# Mutations in a minibinder against a DUF1631 family protein

The binder covers a largely helical surface of a DUF1631 family protein from Burkholderiales, where hydrophobic side chains are bordered by polar and acidic ones. The binder itself has 86 residues and three helices.

Target sequence: MTGLDPASQLAALIRVQVSSLRRRQATGPGIGRRQEPAPAAPAGSPDLATVVAQRIRSVARDDPQRERKAFRIFLETVLLSELGQELVGDPAFVLMVDHVQGQMESDPDLAKAAGDASRLLLKSADGAD

Starting binder: SEEDLAERIEELIELFDELMERAEEADDIEEGFYYLVLAFLVLIELKKAVRRRKGPSEEEEEFLRAMFRRLRRFIRRFLRRWREEQ

The two are predicted to dock like this:
Amino acid sequence: MTGLDPASQLAALIRVQVSSLRRRQATGPGIGRRQEPAPAAPAGSPDLATVVAQRIRSVARDDPQRERKAFRIFLETVLLSELGQELVGDPAFVLMVDHVQGQMESDPDLAKAAGDASRLLLKSADGAD
Amino acid sequence: SEEDLAERIEELIELFDELMERAEEADDIEEGFYYLVLAFLVLIELKKAVRRRKGPSEEEEEFLRAMFRRLRRFIRRFLRRWREEQ
């Protein structure tokens, strides 16, 4: 069941997760808990596809680091949705996410997967209107 | 199919458990956090797979909640240790 190298399995998983996020945006991501005005509990998160796309659009299109920033935004947004929004401005959280991203980039398979995921995220954000 | 979905769920559970073991056995905080973040991504995919089933049982939903609670505790612990070492 787990005979493949974990890095290769994770690369495939990252591609699947990003593709799934993009698909939900295309099929109407408003089905979720967006219409519950008081879901203070993190059991139901805001529509992640919408939040990720909105944040990615704030990155300049000619930014030479746009792909890397897009993946960073995806990773932070997903983590915050489950860990709690109080971490948004926490410098320790930001540095830790940056370290994880850097470690992913040192693995050729994960780096490729993150790059592929970033390009899908950018396509979704730029084409979603 | 339901059989393919069940196999995928089992594979994701096994992957999550392996990543958690690697995080718990990691030599330093950064390596441990790396594996915990990867385990988190696997849990998100597992949640999607379970929710694709025809009416997931109450037991499956509680199982998912328990796994997320465990992971959140570990990530918060590692964030505290990381901050203290900076």

All structures and binding outcomes here are computed predictions, not experimental measurements. Every mutation is in the binder, and each trial is compared with the parent sequence, the best design up to that point.

## Trial 1

Glutamate 18 to aspartate, glutamate 45 to glutamine and arginine 76 to methionine are introduced together. Glu18 grazes target Pro6, Glu45 rests against target Leu13 and Gln17, and Arg76 bonds to target Glu86 and the Leu83 backbone. The binder is predicted to become neither tighter nor weaker, so the starting design remains the parent sequence.

Gln45 hydrogen-bonds to target Gln17, and Met76 meets target Leu87. Binder Arg72 takes over the salt bridge to target Glu86, which may offset the loss of Arg76.

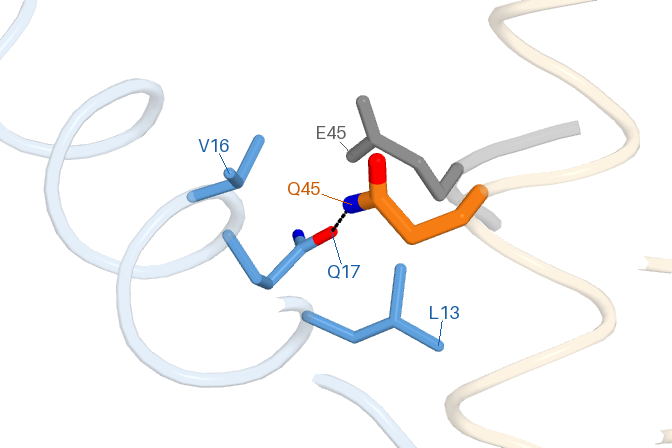
Glutamate 45 to glutamine near target Leu13 and Gln17, with the old side chain gray, the new one orange and target residues blue. Throughout, dashed lines are the polar contacts of just the one model drawn; a bond that most other predictions lack is treated as absent in the text.

## Trial 2

The mutations are arginine 8 to phenylalanine, glutamate 14 to aspartate and leucine 79 to alanine. Arg8 brushes target Val16, Glu14 has no stable partner, and Leu79 sits against target Leu87, Phe93 and Met96. The set renders the binder far less potent in the prediction and is dropped.

No reliable complex emerges. Alanine probably leaves a hydrophobic patch uncovered, although its effect is not isolated.

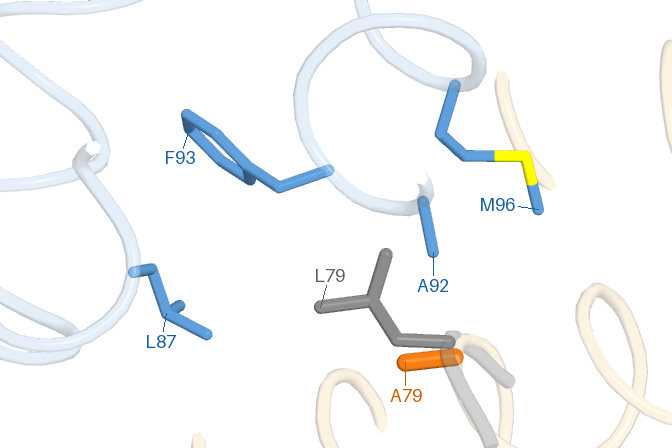
Leucine 79 to alanine, overlaid on the parent pose near target Leu87, Phe93 and Met96.

## Trial 3

This trial combines leucine 12 to glutamate, glutamate 18 to proline and leucine 38 to asparagine. Leu12 and Glu18 skim target Leu13 and Pro6, respectively, while Leu38 contacts target Leu10. Predicted binding is sharply down, and the parent sequence stays.

The binder's placement is uncertain. Proline may disrupt helix 1, and asparagine is a poor partner for a leucine.

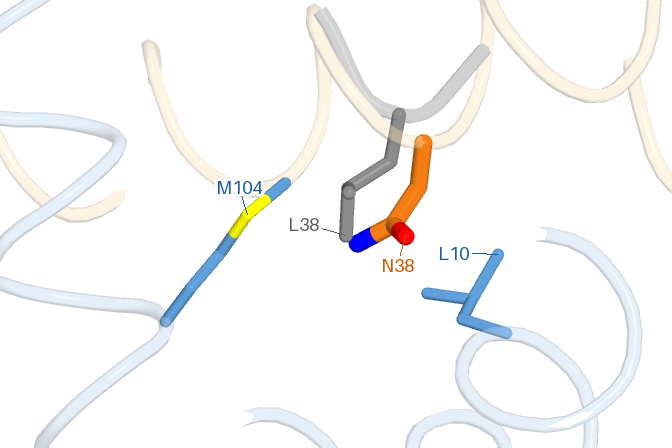
Leucine 38 to asparagine, overlaid on the parent pose near target Leu10 and Met104.

## Trial 4

Glutamate 18 to arginine accompanies glutamate 30 to tyrosine and arginine 76 to lysine. Glu30 lies against target His99, while Glu18 and Arg76 have the contacts described in trial 1. With these in place, modelled binding is about the same, and none is kept.

Tyr30 reaches target Met96 as well as His99, and Arg18 has no lasting contact. Lys76 keeps the salt bridge to target Glu86 but loses the backbone hydrogen bond, so small gains and losses may cancel.

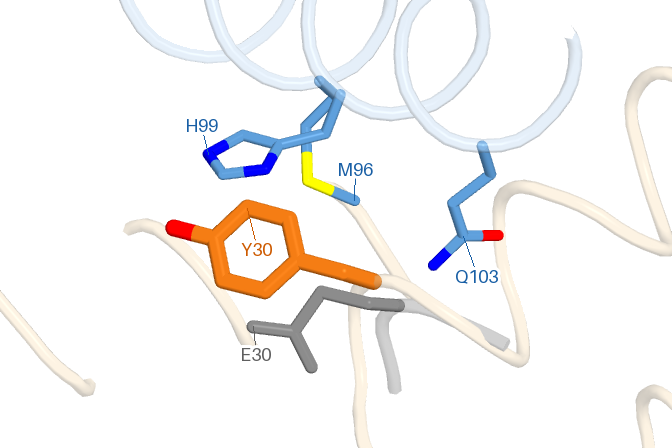
Glutamate 30 to tyrosine near target Met96, His99 and Gln103.

## Trial 5

The mutations are arginine 22 to methionine, valine 37 to tyrosine and glutamate 45 to asparagine. Arg22 grazes target Pro6, Val37 fits against target Leu79 and Val100, and Glu45 meets target Leu13 and Gln17. Together they render the binder much less potent by prediction and are discarded.

No dependable binding mode is found. Tyrosine may be too bulky for the space that valine occupies.

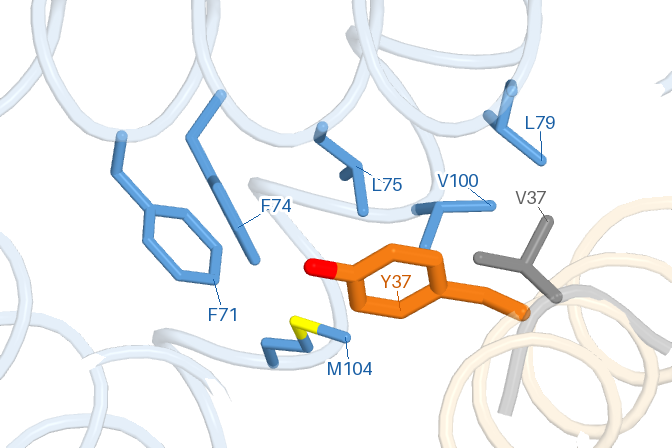
Valine 37 to tyrosine, overlaid on the parent pose near target Leu75, Leu79 and Val100.

## Trial 6

Phenylalanine 33 to valine joins arginine 52 to threonine and leucine 79 to tryptophan. Phe33 covers target Met96 and Val100, Arg52 has no stable partner, and Leu79 contacts target Leu87, Phe93 and Met96. Computed binding is far down, so the parent sequence stands.

The complex cannot be modelled with confidence. Valine may underfill one hydrophobic site while tryptophan crowds another.

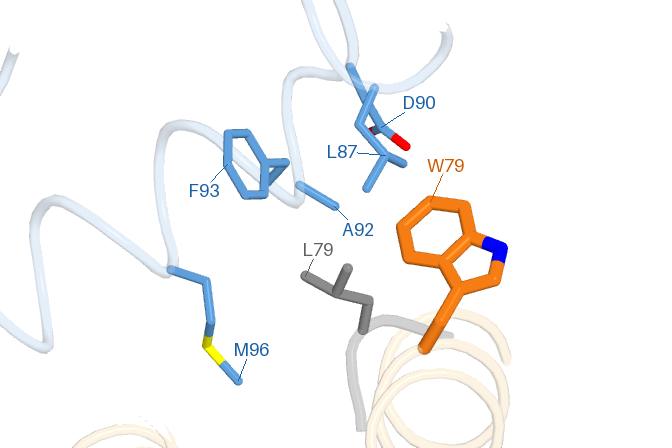
Leucine 79 to tryptophan, overlaid on the parent pose near target Leu87, Phe93 and Met96.

## Trial 7

Glutamate 18 to arginine is tested alone, at the light contact with target Pro6. Once it is introduced, the binder is predicted to be neither tighter nor weaker, and Glu18 stays.

Arg18 only brushes target Leu4 and Gln9. The position is probably too peripheral for its charge to matter.

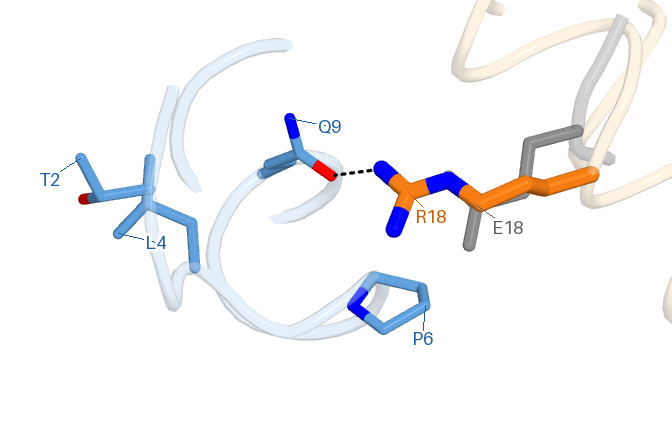
Glutamate 18 to arginine near target Leu4, Pro6 and Gln9.

## Trial 8

Phenylalanine 68 to tyrosine adds a hydroxyl to a helix 3 ring that leans on target Glu82. This leaves predicted potency essentially unchanged and is not adopted.

Tyr68 makes the same contact, while binder Leu79 loses touch with target Phe93. The hydroxyl appears to add little.

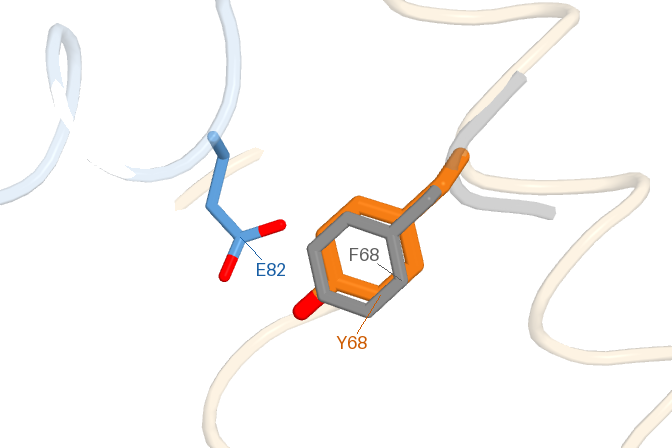
Phenylalanine 68 to tyrosine beside target Glu82.

## Trial 9

Phenylalanine 33 to arginine alters the helix 2 residue covering target Met96 and Val100. Predicted binding is steeply down, and Phe33 is retained.

No reliable pose remains, and here a single mutation is responsible. The likely cause is that a flexible, charged side chain replaces a flat ring against nonpolar surface.

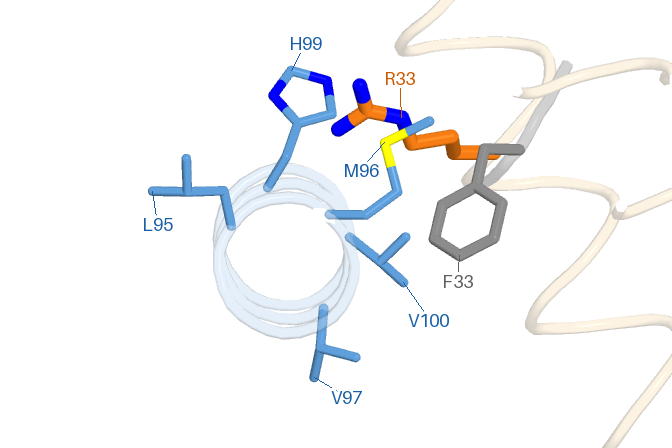
Phenylalanine 33 to arginine, overlaid on the parent pose near target Met96 and Val100.

## Trial 10

This trial combines phenylalanine 33 to leucine, tyrosine 34 to glutamate and phenylalanine 40 to tryptophan. Phe33 contacts target Met96 and Val100, Tyr34 target Val100, Gln103 and Met104, and Phe40 target Val78, Leu79 and Glu82. The binder becomes far weaker in the prediction, and the set is dropped.

Its position on the target is unresolved. Losing neighboring rings and placing a charge near target Val100 could both contribute.

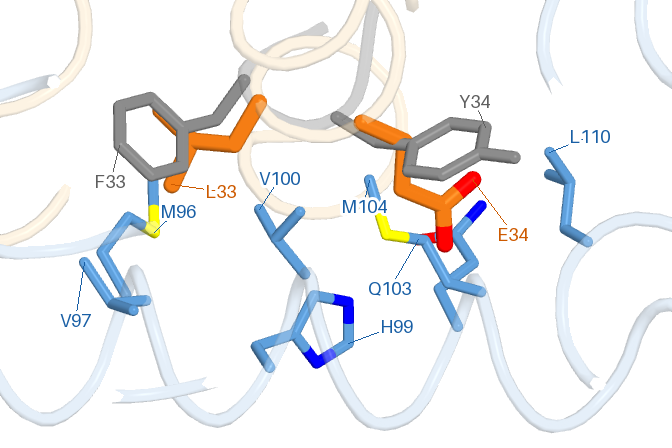
Tyrosine 34 to glutamate and phenylalanine 33 to leucine, overlaid on the parent pose near target Met96, Val100 and Met104.

## Trial 11

Tryptophan 82 to phenylalanine shrinks a helix 3 ring that touches target Ala92, Leu95, Met96 and His99. It renders the binder more potent in the prediction, and this variant becomes the parent sequence.

Phe82 keeps target Ala92, Leu95 and His99 but not Met96 in this model. The smaller ring may seat more easily, although the contacts alone do not explain the gain.

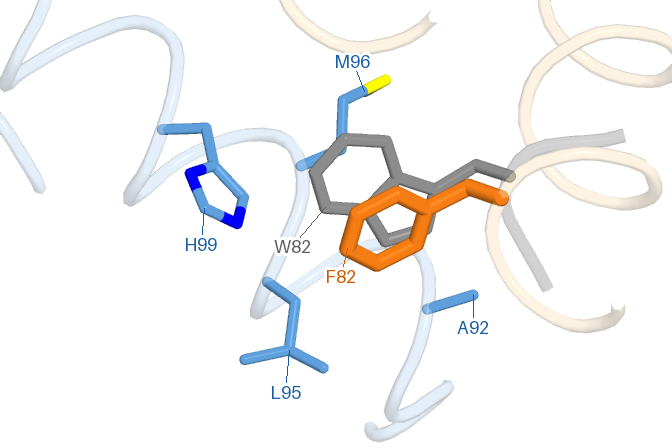
Tryptophan 82 to phenylalanine near target Ala92, Leu95, Met96 and His99.

## Trial 12

The mutations are phenylalanine 33 to leucine, arginine 72 to asparagine and arginine 83 to leucine. Phe33 contacts target Met96. Arg72 touches target Leu83 and hydrogen-bonds to the target's Glu82 backbone, while Arg83 pairs with target Asp90 and touches Ala92. Modelled binding is far down, and none is carried forward.

No trustworthy complex results. Removing positive charge opposite the target's acidic edge may compound the loss of the ring.

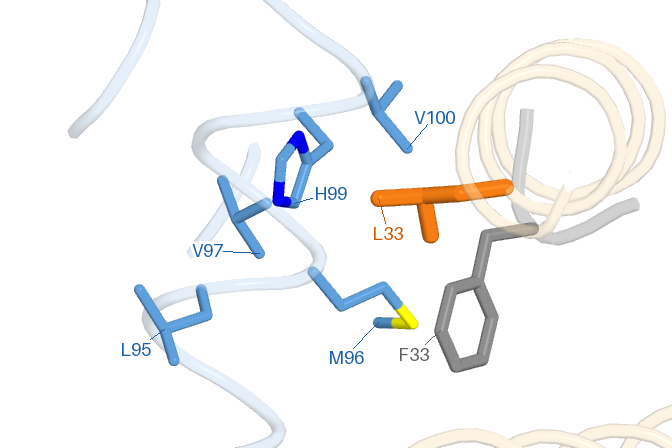
Phenylalanine 33 to leucine, overlaid on the parent pose near target Met96 and Val100.

## Trial 13

Leucine 41 to phenylalanine accompanies lysine 47 to arginine and lysine 48 to arginine, all on helix 2. Leu41 contacts target Leu75 and makes a backbone hydrogen bond with target Gln17. Lys47 pairs with target Glu82, and Lys48 skims target Gln17 and Ser20. Once these are introduced, the binder is predicted to be tighter, and all three enter the parent sequence.

The pose shifts, and Phe41 reaches target Phe74 as well as Leu75. Arg47 keeps the salt bridge, and Arg48 grazes target Val16 and Ser20. The backbone hydrogen bond is lost, as is binder Ile44's contact with target Val78. Added aromatic packing is a plausible benefit, but no mutation can be credited alone.

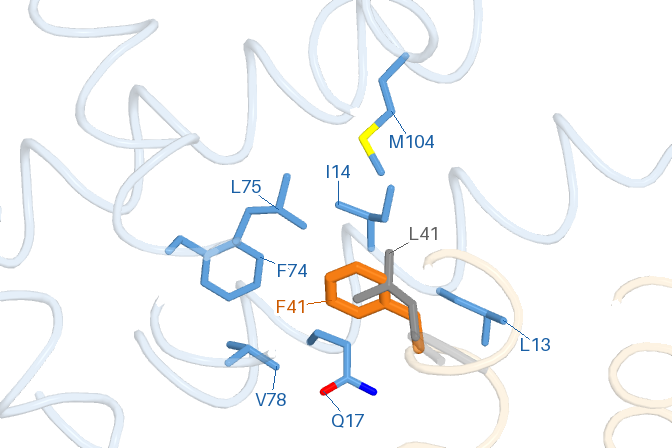
Leucine 41 to phenylalanine near target Gln17, Phe74 and Leu75.

## Trial 14

Glycine 55 to proline changes a loop residue with no stable target contact. It renders the binder neither more nor less potent by prediction and is not kept.

Pro55 also stays clear of the target, so any stiffening of the loop seems to matter little.

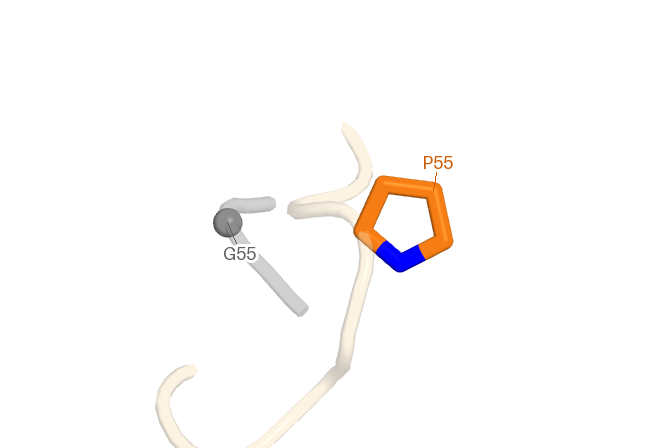
Glycine 55 to proline, with the parent binder overlaid on the new pose and no target residue close enough to draw.

## Trial 15

This trial combines leucine 15 to arginine, glutamate 30 to tyrosine and valine 37 to threonine. Leu15 contacts target Gln9, Glu30 target His99, and Val37 target Leu79 and Val100. Predicted binding is sharply down, so the parent sequence holds.

In the shifted pose, Arg15 only grazes target Gln9, Thr37 loses target Leu79, and binder Tyr34 loses target Met104. Tyr30 still meets target His99 and is tolerated in trial 4, so the added polarity at 15 or 37 is the likelier cause.

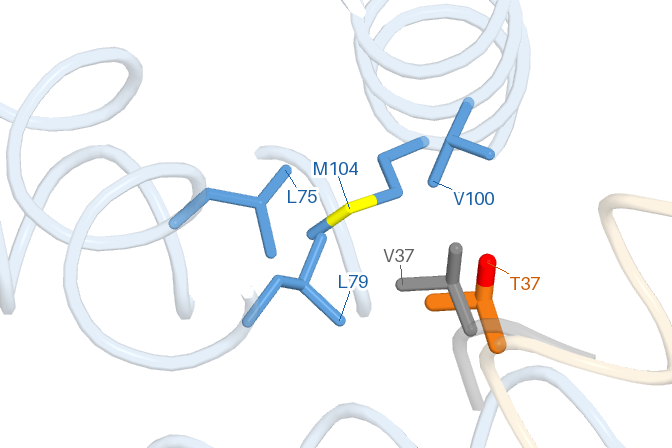
Valine 37 to threonine near target Leu79, Val100 and Met104.

## Trial 16

The mutations are leucine 12 to glutamate, glutamate 30 to asparagine and valine 37 to alanine. Leu12 now rests on target Leu13, Glu30 on target His99, and Val37 on target Leu79 and Val100. The binder becomes much weaker in the model, and the set is discarded.

No reliable pose is obtained. Alanine may leave a cavity, while Glu12 would put a charge beside a target leucine.

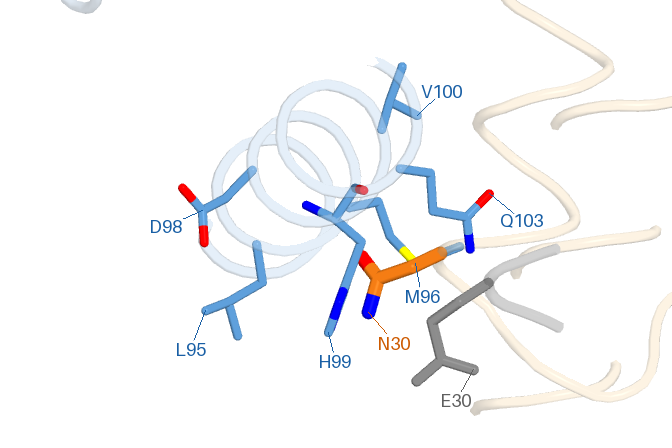
Glutamate 30 to asparagine, overlaid on the parent pose near target Met96, His99 and Gln103.

## Trial 17

Phenylalanine 33 to histidine joins phenylalanine 68 to leucine and arginine 76 to leucine. Phe33 covers target Met96 and Val100, Phe68 leans on target Glu82, and Arg76 bonds to target Glu86 and the Leu83 backbone. These render the binder far less potent in the prediction and are not adopted.

The pose shifts. His33 loses target Val100, Leu68 only brushes target Glu82, and Leu76 trades its polar bonds for target Leu87. Other contacts rearrange, with binder Tyr34 leaving target Leu110 and binder Ile75 reaching target Met96. Methionine at 76 is tolerated in trial 1, so the changes to the rings seem more likely responsible.

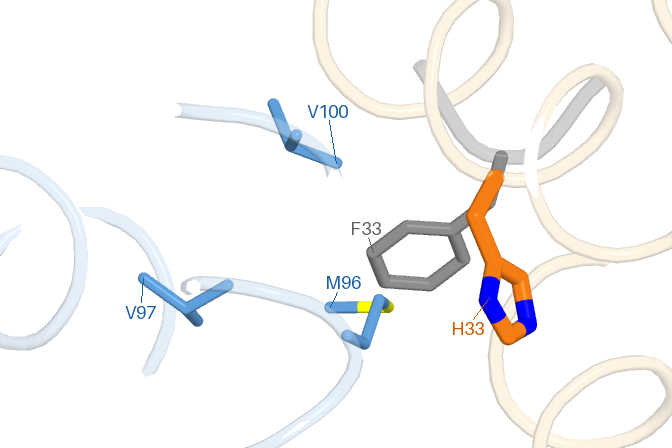
Phenylalanine 33 to histidine near target Met96, Val97 and Val100.

## The best design

The best design comes from trial 13. It carries tryptophan 82 to phenylalanine, leucine 41 to phenylalanine, lysine 47 to arginine and lysine 48 to arginine. It is predicted to bind better than the starting design, with a confidently modelled interface.

Final binder: SEEDLAERIEELIELFDELMERAEEADDIEEGFYYLVLAFFVLIELRRAVRRRKGPSEEEEEFLRAMFRRLRRFIRRFLRRFREEQ

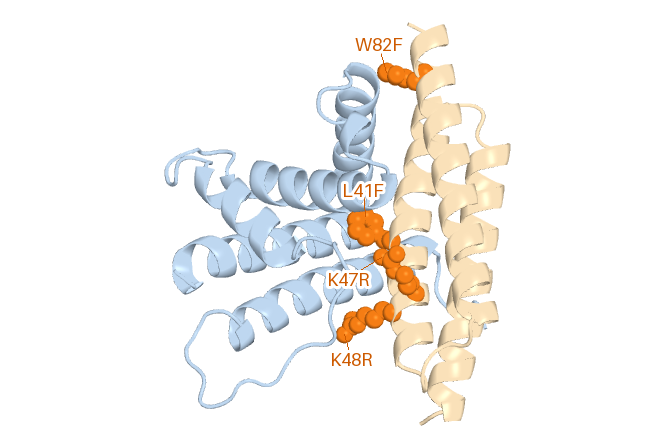
The final complex, with the target pale blue, the binder pale orange and side chains that differ from the start as orange spheres.

## What the target wants from a binder

The predictions favor a hydrophobic face on binder helix 2. Phe33 and Tyr34 cover the target from Met96 to Met104, Val37 fits against target Leu79 and Val100, and Phe40 and Phe41 cover the region from target Phe74 to Leu79. Binder Leu12, Leu19, Leu38 and Val42 meet target Leu10 and Leu13. On helix 3, the predictions favor leucine at 79 and phenylalanine over tryptophan at 82.

At the acidic edge, binder Arg47, Arg76 and Arg83 pair with target Glu82, Glu86 and Asp90, respectively, although position 76 tolerates some substitution. Binder positions 18 and 55 appear to offer little gain.

The clearest thing to avoid is arginine at binder position 33, and every variant lacking Phe33 is predicted to bind much more weakly. The predictions also disfavor resizing Val37 or Leu79 and placing polar side chains at 34, 37 or 38, though that evidence comes only from combined mutations.